The target is D-sedoheptulose 7-phosphate isomerase from Actinomycetota.

Target sequence: MHPHLSRLASALSAVDASTPTISVWGRKLAAVLSGGGRLLVCGNGGSAAEAQHLTAELVGRYRDDRRPYAAIPLHGDTSSLTAIANDYGAEEVYARQVRAHGRPGDVLLCLSTSGSSPNVLAAAFAARQCGVTTWALTGPAPNPLAGICDDALPVPARDTCTVQEVHLAVIHMLCESVEEVLR

Starting binder sequence: MDYPRNWREILELADRDSEEAYRRAREYPNAPPRVRRLIIRLLSAVGEGDRERAERLARELEEALEEARRASQ

Here is the predicted structure of the unmutated complex.
């Protein structure tokens, strides 16, 4: 087996015990979305790509046709990103959008392989100030993001690529859980 | 809402039990903007294992908190 695939297989086995967390998140997210709330998602680099992958599954669809649900990838408005970075600093690029969009009962999903990304940490703090529920997909615990969010799913792999591949699997499992509830 | 007044306790706890230090830091989401930025940067430095930067940020945070106390008198 190629070493990359071996690392991925090991990481997937290690997170199998966390699948009940995904089911709980799916039920809670389904209730939020069906009740008119929204999902905000943020991350950097490959985690930003995963953030918009998740929001596209909700605004579009995962598998079965159904109505769209409100989900916003916080990196998607590049005008806001550049304006906030220029005027308030790079750490604020997601946090300021959480303050603008987040409402009590909404969910912020934070993706950070290190769990130490300043702009993601800032978003989590802003969400808590706004009454927005915070969930994190991270690499190994302990890390700051997992510690400050309301709930987290840490992946015990040190390779960024492996962590992100596991995060994508979790994203699809979350979509499946949400659709199962909303049928 | 008060910003963190126990920043030294959080930094000291991070050496013994970083998971608990992170949980305590989340109790202070409403700190003034400068204090909040320093807390976020301190948490990031601790999470990355950058002790030298964490110590510098802890000192800056102490100064920011002291200034805030004087301004509130």
């Amino acid at each position: 087996m190629h070493p990359h695939l071996s690392r991925l297989a090991s990481a997937l086995s290690a997170v199998d015990a966390s699948t009940p967390t995904i089911s709980v998140w799916g039920r809670k997210l389904a209730a939020v979305l069906s009740g008119g709330g929204r999902l905000l998602v943020c991350g950097n680099g490959g985690s930003a790509a995963e953030a918009q992958h998740l929001t596209a599954e909700l605004v579009g669809r995962y598998r079965d046709d159904r109505r769209p649900y409100a989900a916003i990838p916080l990196h998607g408005d590049t005008s806001s990103l550049t304006a906030i970075a220029n005027d308030y600093g790079a750490e604020e690029v997601y946090a300021r959008q959480v303050r603008a969009h987040g409402r009590p009962g909404d969910v912020l999903l934070c993706l950070s392989t290190s769990g130490s990304s300043p702009n993601v940490l800032a978003a989590a703090f802003a969400a808590r100030q706004c009454g927005v529920t915070t969930w994190a997909l991270t690499g190994p615990a302990p890390n700051p993001l997992a510690g400050i969010c309301d709930d987290a799913l840490p992946v015990p792999a040190r390779d960024t690529c492996t962590v992100q591949e596991v995060h994508l699997a979790v994203i699809h499992m979350l979509c499946e859980s949400v659709e199962e509830v909303l049928r | 809402m008060d910003y963190p007044r126990n920043w030294r306790e959080i930094l000291e706890l991070a050496d013994r039990d970083s998971e608990e230090a992170y949980r305590r830091a989340r109790e202070y989401p409403n700190a003034p903007p400068r204090v909040r930025r320093l807390i976020i940067r301190l948490l990031s430095a601790v999470g990355e294992g950058d002790r030298e930067r964490a110590e510098r940020l802890a000192r800056e945070l102490e100064e920011a908190l002291e200034e805030a106390r004087r301004a509130s008198q």

Nothing was tested at the bench: all structures and effects on binding are computed predictions.

## Candidate 1: R26Q, L43F

Binder R26, on helix 2, lay against target R128 and I148 and hydrogen-bonded to the C149 backbone; L43, on helix 3, touched target F125. (Throughout, residues numbered above 73 are the target's.) Per the model, R26Q with L43F probably impaired recognition severely, so the starting design remained the baseline. Q26 bonded to the I148 backbone instead, F43 stayed on F125, and Y22 lost P142. Removing the like-charge pairing with R128 was evidently not enough.

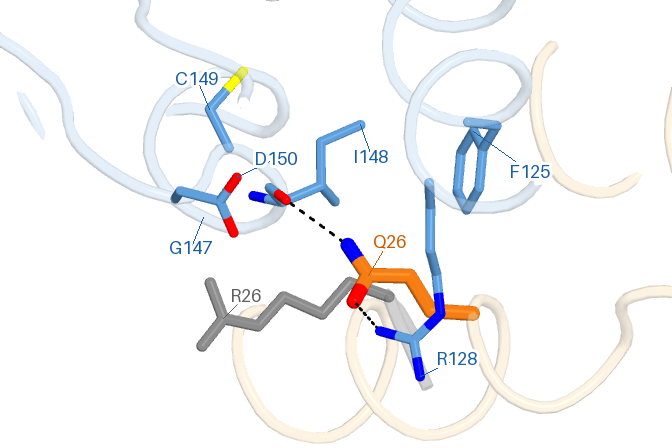
R26Q near target R128, I148 and C149, with the old side chain gray, the new one orange and target residues blue. In every panel, a dashed line is a polar contact in that particular model; the description keeps to bonds found in a majority of the models.

## Candidate 2: A25I, R36M, L43F

A25, on helix 2, grazed F125, while L43 rested on it; R36, on helix 3, sat near the like-charged R99. The A25I/R36M/L43F variant was expected to bind on par with the baseline, which stayed. I25 and M36 both reached F125, but F43 left it and Y22 lost G147, so gains and losses may have cancelled.

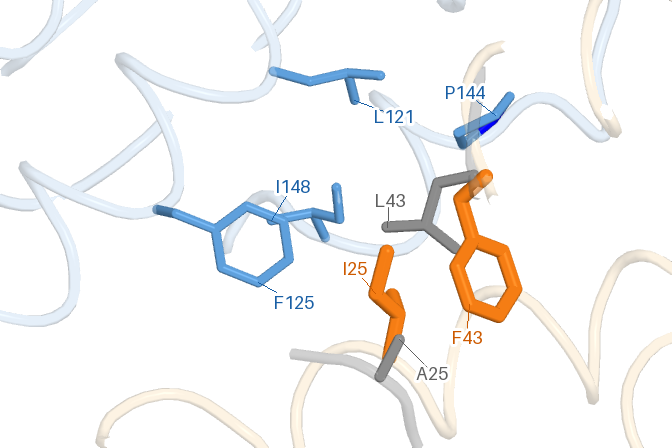
L43F and A25I beside target F125, P144 and I148.

## Candidate 3: S18Y, A25I

On helix 2, S18 skimmed P142 and A25 skimmed F125. With S18Y and A25I, the modelled binder appeared to bind less tightly. Both larger residues made fuller contact, but Y22 lost P142, suggesting that Y18 displaced an existing contact.

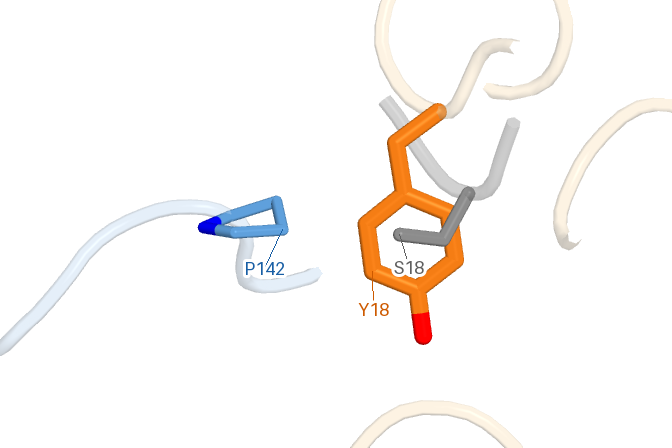
S18Y beside target P142.

## Candidate 4: P29E, A71E

P29, in the loop between helices 2 and 3, touched Q129; A71, on helix 4, had no lasting target contact. Per the model, P29E with A71E probably enhanced recognition, and this became the baseline. E29 lay against F125, formed a salt bridge with R128 and hydrogen-bonded to Q129 through its backbone. E71 remained off the interface. Replacing proline, which lacks a backbone NH, plausibly allowed the new bond.

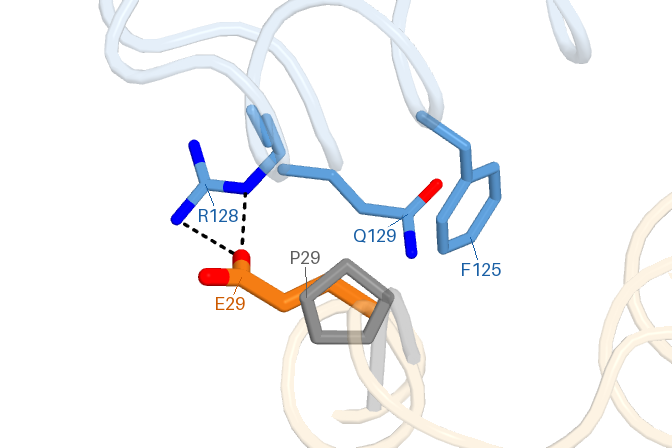
P29E with target F125, R128 and Q129.

## Candidate 5: R26G, R41I, L43Y

R26 bonded to the backbone of G147, I148 and C149, R41 on helix 3 formed a salt bridge with E91, and L43 touched F125 and P144. The R26G/R41I/L43Y variant was expected to bind more weakly than the baseline. G26 and I41 hardly reached the target, and Y43 kept only P144. Losing both arginines' polar contacts was a likely cost.

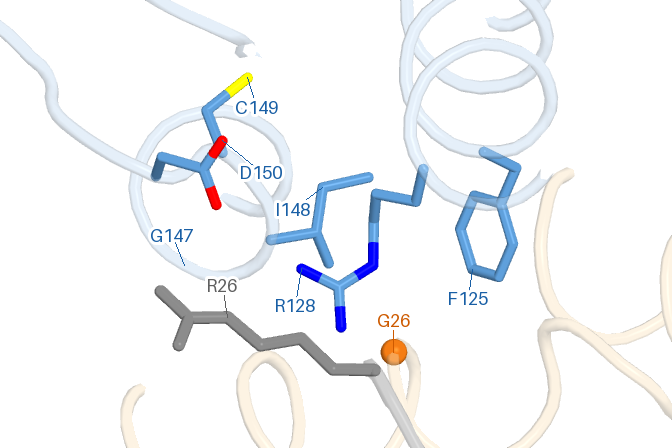
R26G near target R128, G147, I148 and C149.

## Candidate 6: A21F, A25S, E48R

A21, on helix 2, had no stable target contact, A25 brushed F125 and I148, and E48, on helix 3, brushed S116. With A21F, A25S and E48R, the binder appeared to bind more tightly in the model, and all three were carried forward. R48 settled against S116, while F21 stayed off the target and S25 only grazed F125. Arginine's reach may have helped, though no edit was isolated.

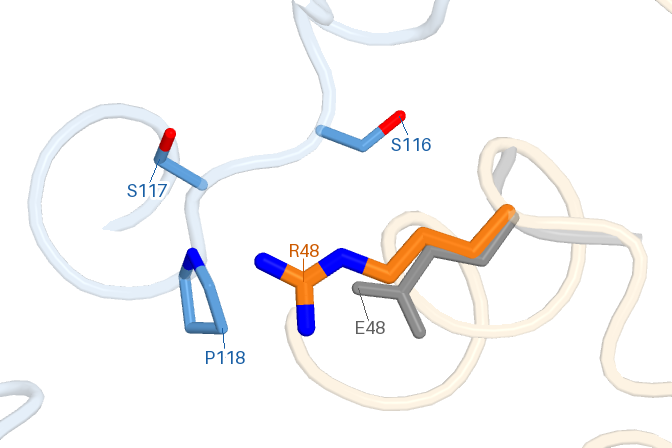
E48R beside target S116, S117 and P118.

## Candidate 7: E29A, R36L

E29 held the salt bridge to R128, and R36 still lay near R99. Per the model, E29A with R36L probably enhanced recognition, giving a new baseline. A29 gave up the bridge but kept the backbone bond to Q129, and L36 packed against F125. Trading a repelled charge for a hydrophobic contact likely helped, and the bridge seemed dispensable.

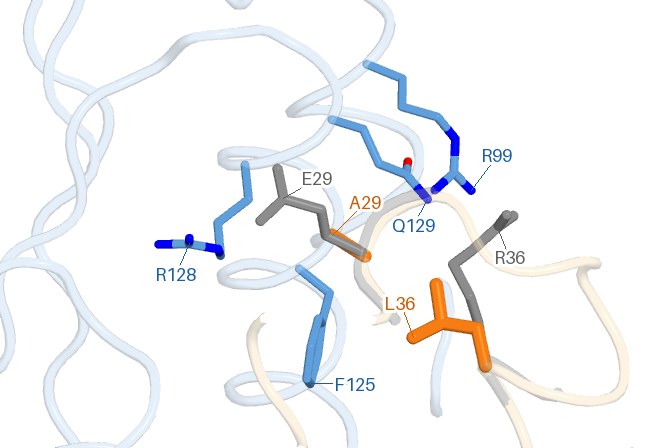
E29A and R36L with target R99, F125, R128 and Q129.

## Candidate 8: S25T, A29M

S25 lightly touched F125, and A29 bonded to Q129 through its backbone. The S25T/A29M variant was predicted to bind more weakly than the baseline. T25 added only a glancing contact with I148. M29 reached R128 while R26 lost its packing there, so the two may have competed.

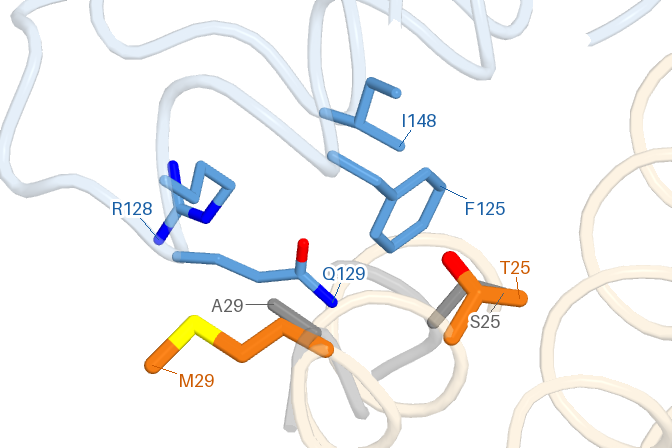
A29M and S25T near target F125, R128, Q129 and I148.

## Candidate 9: R26W, S44Q, G47S

R26 lay on R128 and I148. On helix 3, S44 bonded to the S116 backbone and touched P118, while G47 skimmed S116 and P144. With R26W, S44Q and G47S, the modelled binder appeared to bind far less tightly. W26 added A124 and F125, and S47 met P144, but Q44 lost the hydrogen bond and Y22 lost G147. Extra bulk perhaps disturbed a close fit.

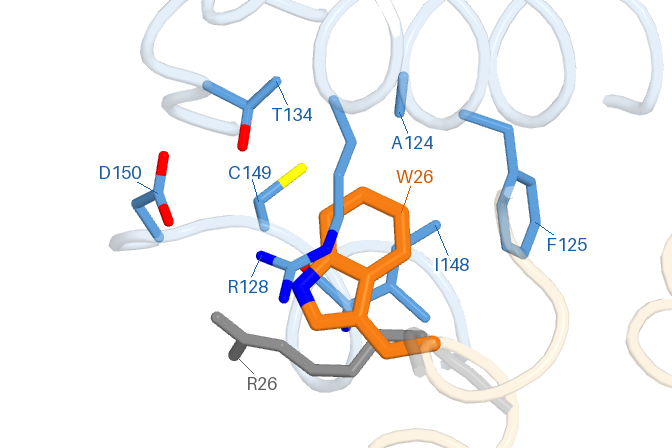
R26W among target A124, F125, R128 and I148.

## Candidate 10: L36K, L43D

Both leucines rested on F125, and L43 also on P144. Per the model, L36K with L43D probably impaired recognition severely. No reliable bound arrangement emerged, so new contacts could not be read. Burying charges against a hydrophobic patch is costly, which may explain this.

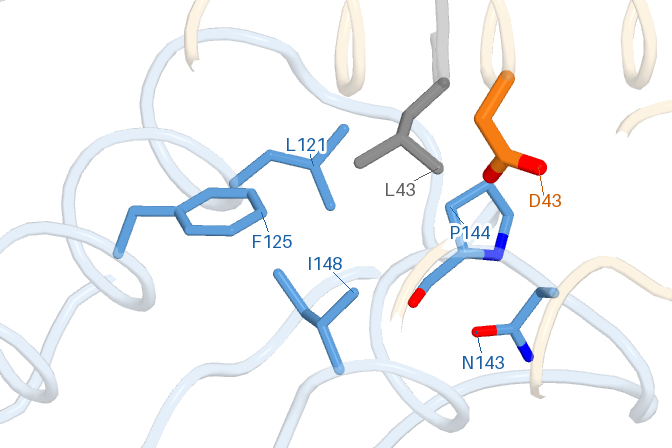
L43D, laid onto the earlier design's pose, near target L121, F125 and P144.

## Candidate 11: R23L, G47D

R23, on helix 2, just reached G147, and G47 grazed S116 and P144. The R23L/G47D variant was expected to show weaker binding than the baseline. L23 added little. D47 hydrogen-bonded to S116, but Y22 lost G147 and S44 lost P118, as though a side chain at 47 pushed its neighbours away.

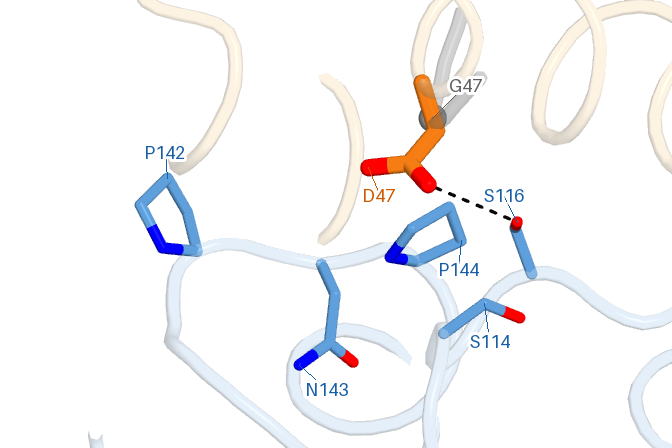
G47D beside target S116 and P144.

## Candidate 12: Y22R, L36I, L43V

Y22, on helix 2, spanned P142, N143, P144 and G147, while L36 and L43 touched F125. With Y22R, L36I and L43V, predicted binding was far weaker. The model could not place the binder with confidence. Arginine may replace a ring poorly against prolines, and isoleucine and valine, branched near the backbone, pack differently from leucine.

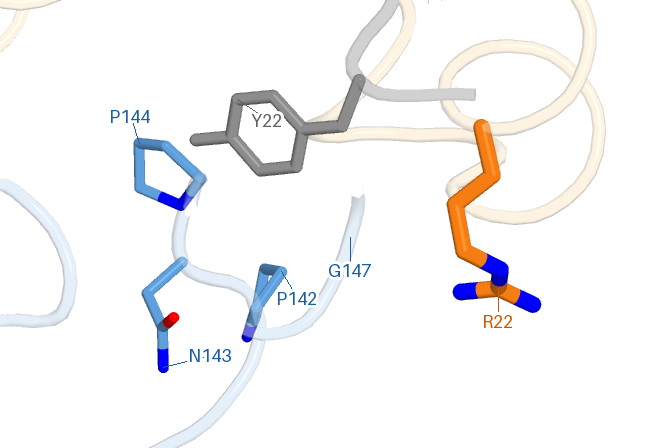
Y22R, laid onto the earlier design's pose, near target P142, N143, P144 and G147.

## Candidate 13: L36S, R41K, S44H

L36 touched F125, R41 paired with E91, and S44 bonded to the S116 backbone. Per the model, L36S with R41K and S44H probably impaired recognition greatly. S36 and H44 kept their predecessors' contacts, but K41, though still positive, scarcely reached E91. The lost bridge and reduced hydrophobic surface at 36 were plausible causes.

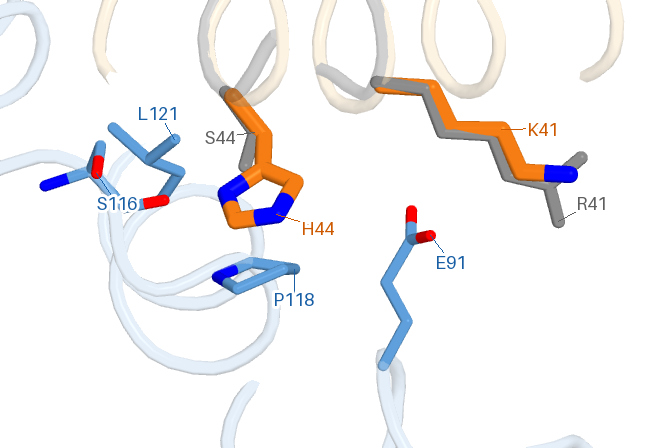
S44H and R41K with target E91, S116 and P118.

## Candidate 14: R26H, S44D

R26 lay against R128 and I148, and S44 held S116 and P118. The R26H/S44D variant was expected to bind much more weakly than the baseline. H26 gained hydrogen bonds to R128 and I148, but D44 lost the one to S116. A carboxylate normally cannot donate a hydrogen bond as serine does, which may have mattered.

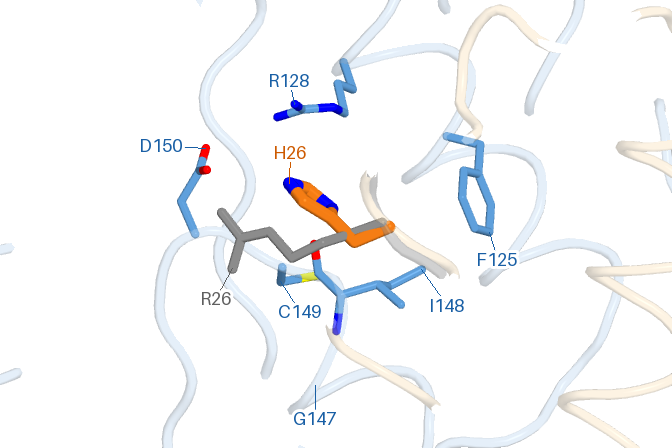
R26H near target F125, R128 and I148.

## Candidate 15: R26Y, A29L

R26 touched R128 and I148, and A29 bonded to Q129. With R26Y and A29L, the modelled binder appeared to bind less tightly. Y26 bonded to the A124 and I148 backbones, and L29 spread over F125, R128 and Q129, while L43 lost P144. These mostly richer contacts do not explain the decline.

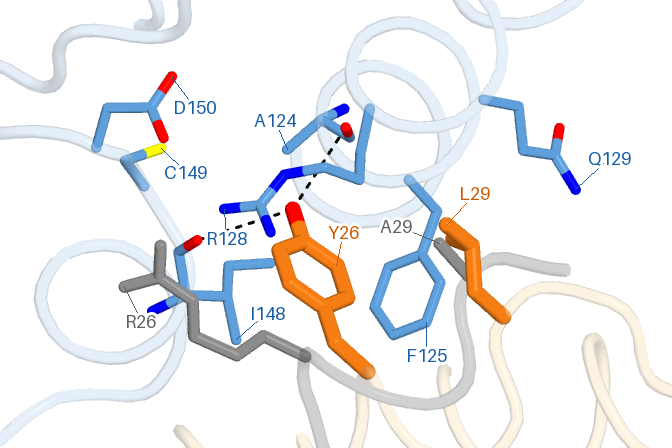
R26Y and A29L among target A124, F125, R128, Q129 and I148.

## Candidate 16: R26Y, L36F, R41W

R26 sat on R128 and I148, L36 on F125, and R41 against E91. Per the model, R26Y with L36F and R41W probably impaired recognition sharply. Y26 added F125 and F36 added A122, but W41 left E91 for P118, and L43 lost P144. Aromatic packing apparently could not make up for the salt bridge.

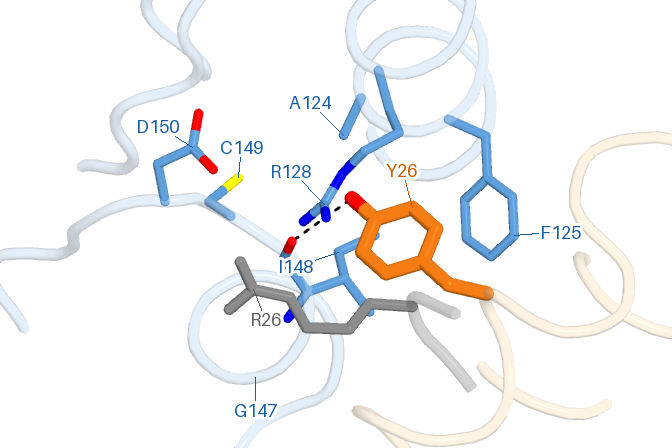
R26Y beside target F125, R128 and I148.

## Candidate 17: Y22A, G47T

Y22 covered P142 through P144 and G147, while G47 brushed S116 and P144. The Y22A/G47T variant was predicted to bind more weakly than the baseline. A22 lost P142 and N143 but reached I148, and T47 met S116. E19 gained a bond to N143, whereas S44 lost both its contacts and L43 lost F125, suggesting an unfavorable shift of the binder.

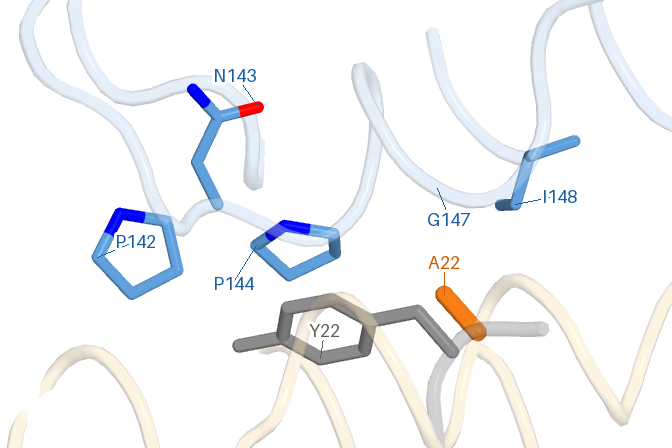
Y22A near target P142, N143, P144, G147 and I148.

## Candidate 18: R23Y, G47Y

R23 skimmed G147, and G47 skimmed S116 and P144. With R23Y and G47Y, the binder appeared to bind less tightly in the model. Y23 stayed marginal. Y47 bonded to the S114 backbone and touched S116, N143 and P144, but Y22 lost G147 and S44 lost P118, again suggesting crowding.

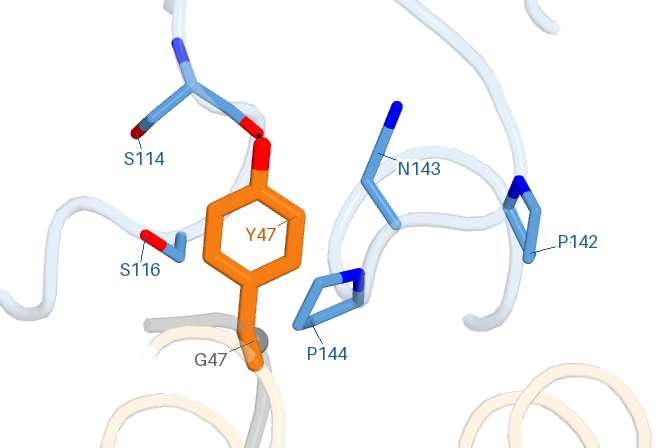
G47Y among target S114, S116, N143 and P144.

## What the target wants

Candidate 7 was the best design overall, with a confidently modelled interface and far better predicted binding than the start. It carried A21F, A25S, P29A, R36L, E48R and A71E.

Final binder sequence: MDYPRNWREILELADRDSEEFYRRSREYANAPPRVLRLIIRLLSAVGRGDRERAERLARELEEALEEARRESQ

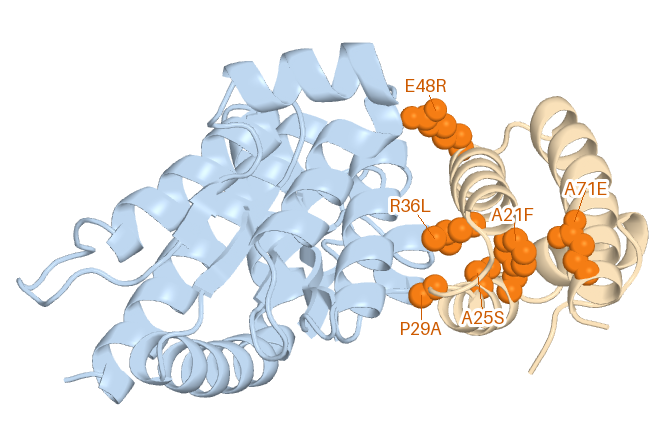
The final complex, with the target pale blue, the binder pale orange and side chains that differ from the start as orange spheres.

The predictions favor a hydrophobic centre, with binder L36, I40 and L43 around target F125, and an aromatic Y22 over P142 to G147. Around it, they favor R41 paired with E91, a small hydrogen-bonding S44 at the S116 backbone, and a small residue at 29 whose backbone can bond to Q129. R48 against S116 may also help. Despite the nearby R128, arginine was preferred at 26, as every candidate replacing it fared worse.

The predictions discourage charges at 36 and 43, loss of the E91 bridge, and any of the side chains tried in place of G47. Because edits always came in groups, these preferences remain inferences. Added contacts often came at the expense of existing ones and did not by themselves improve predicted binding.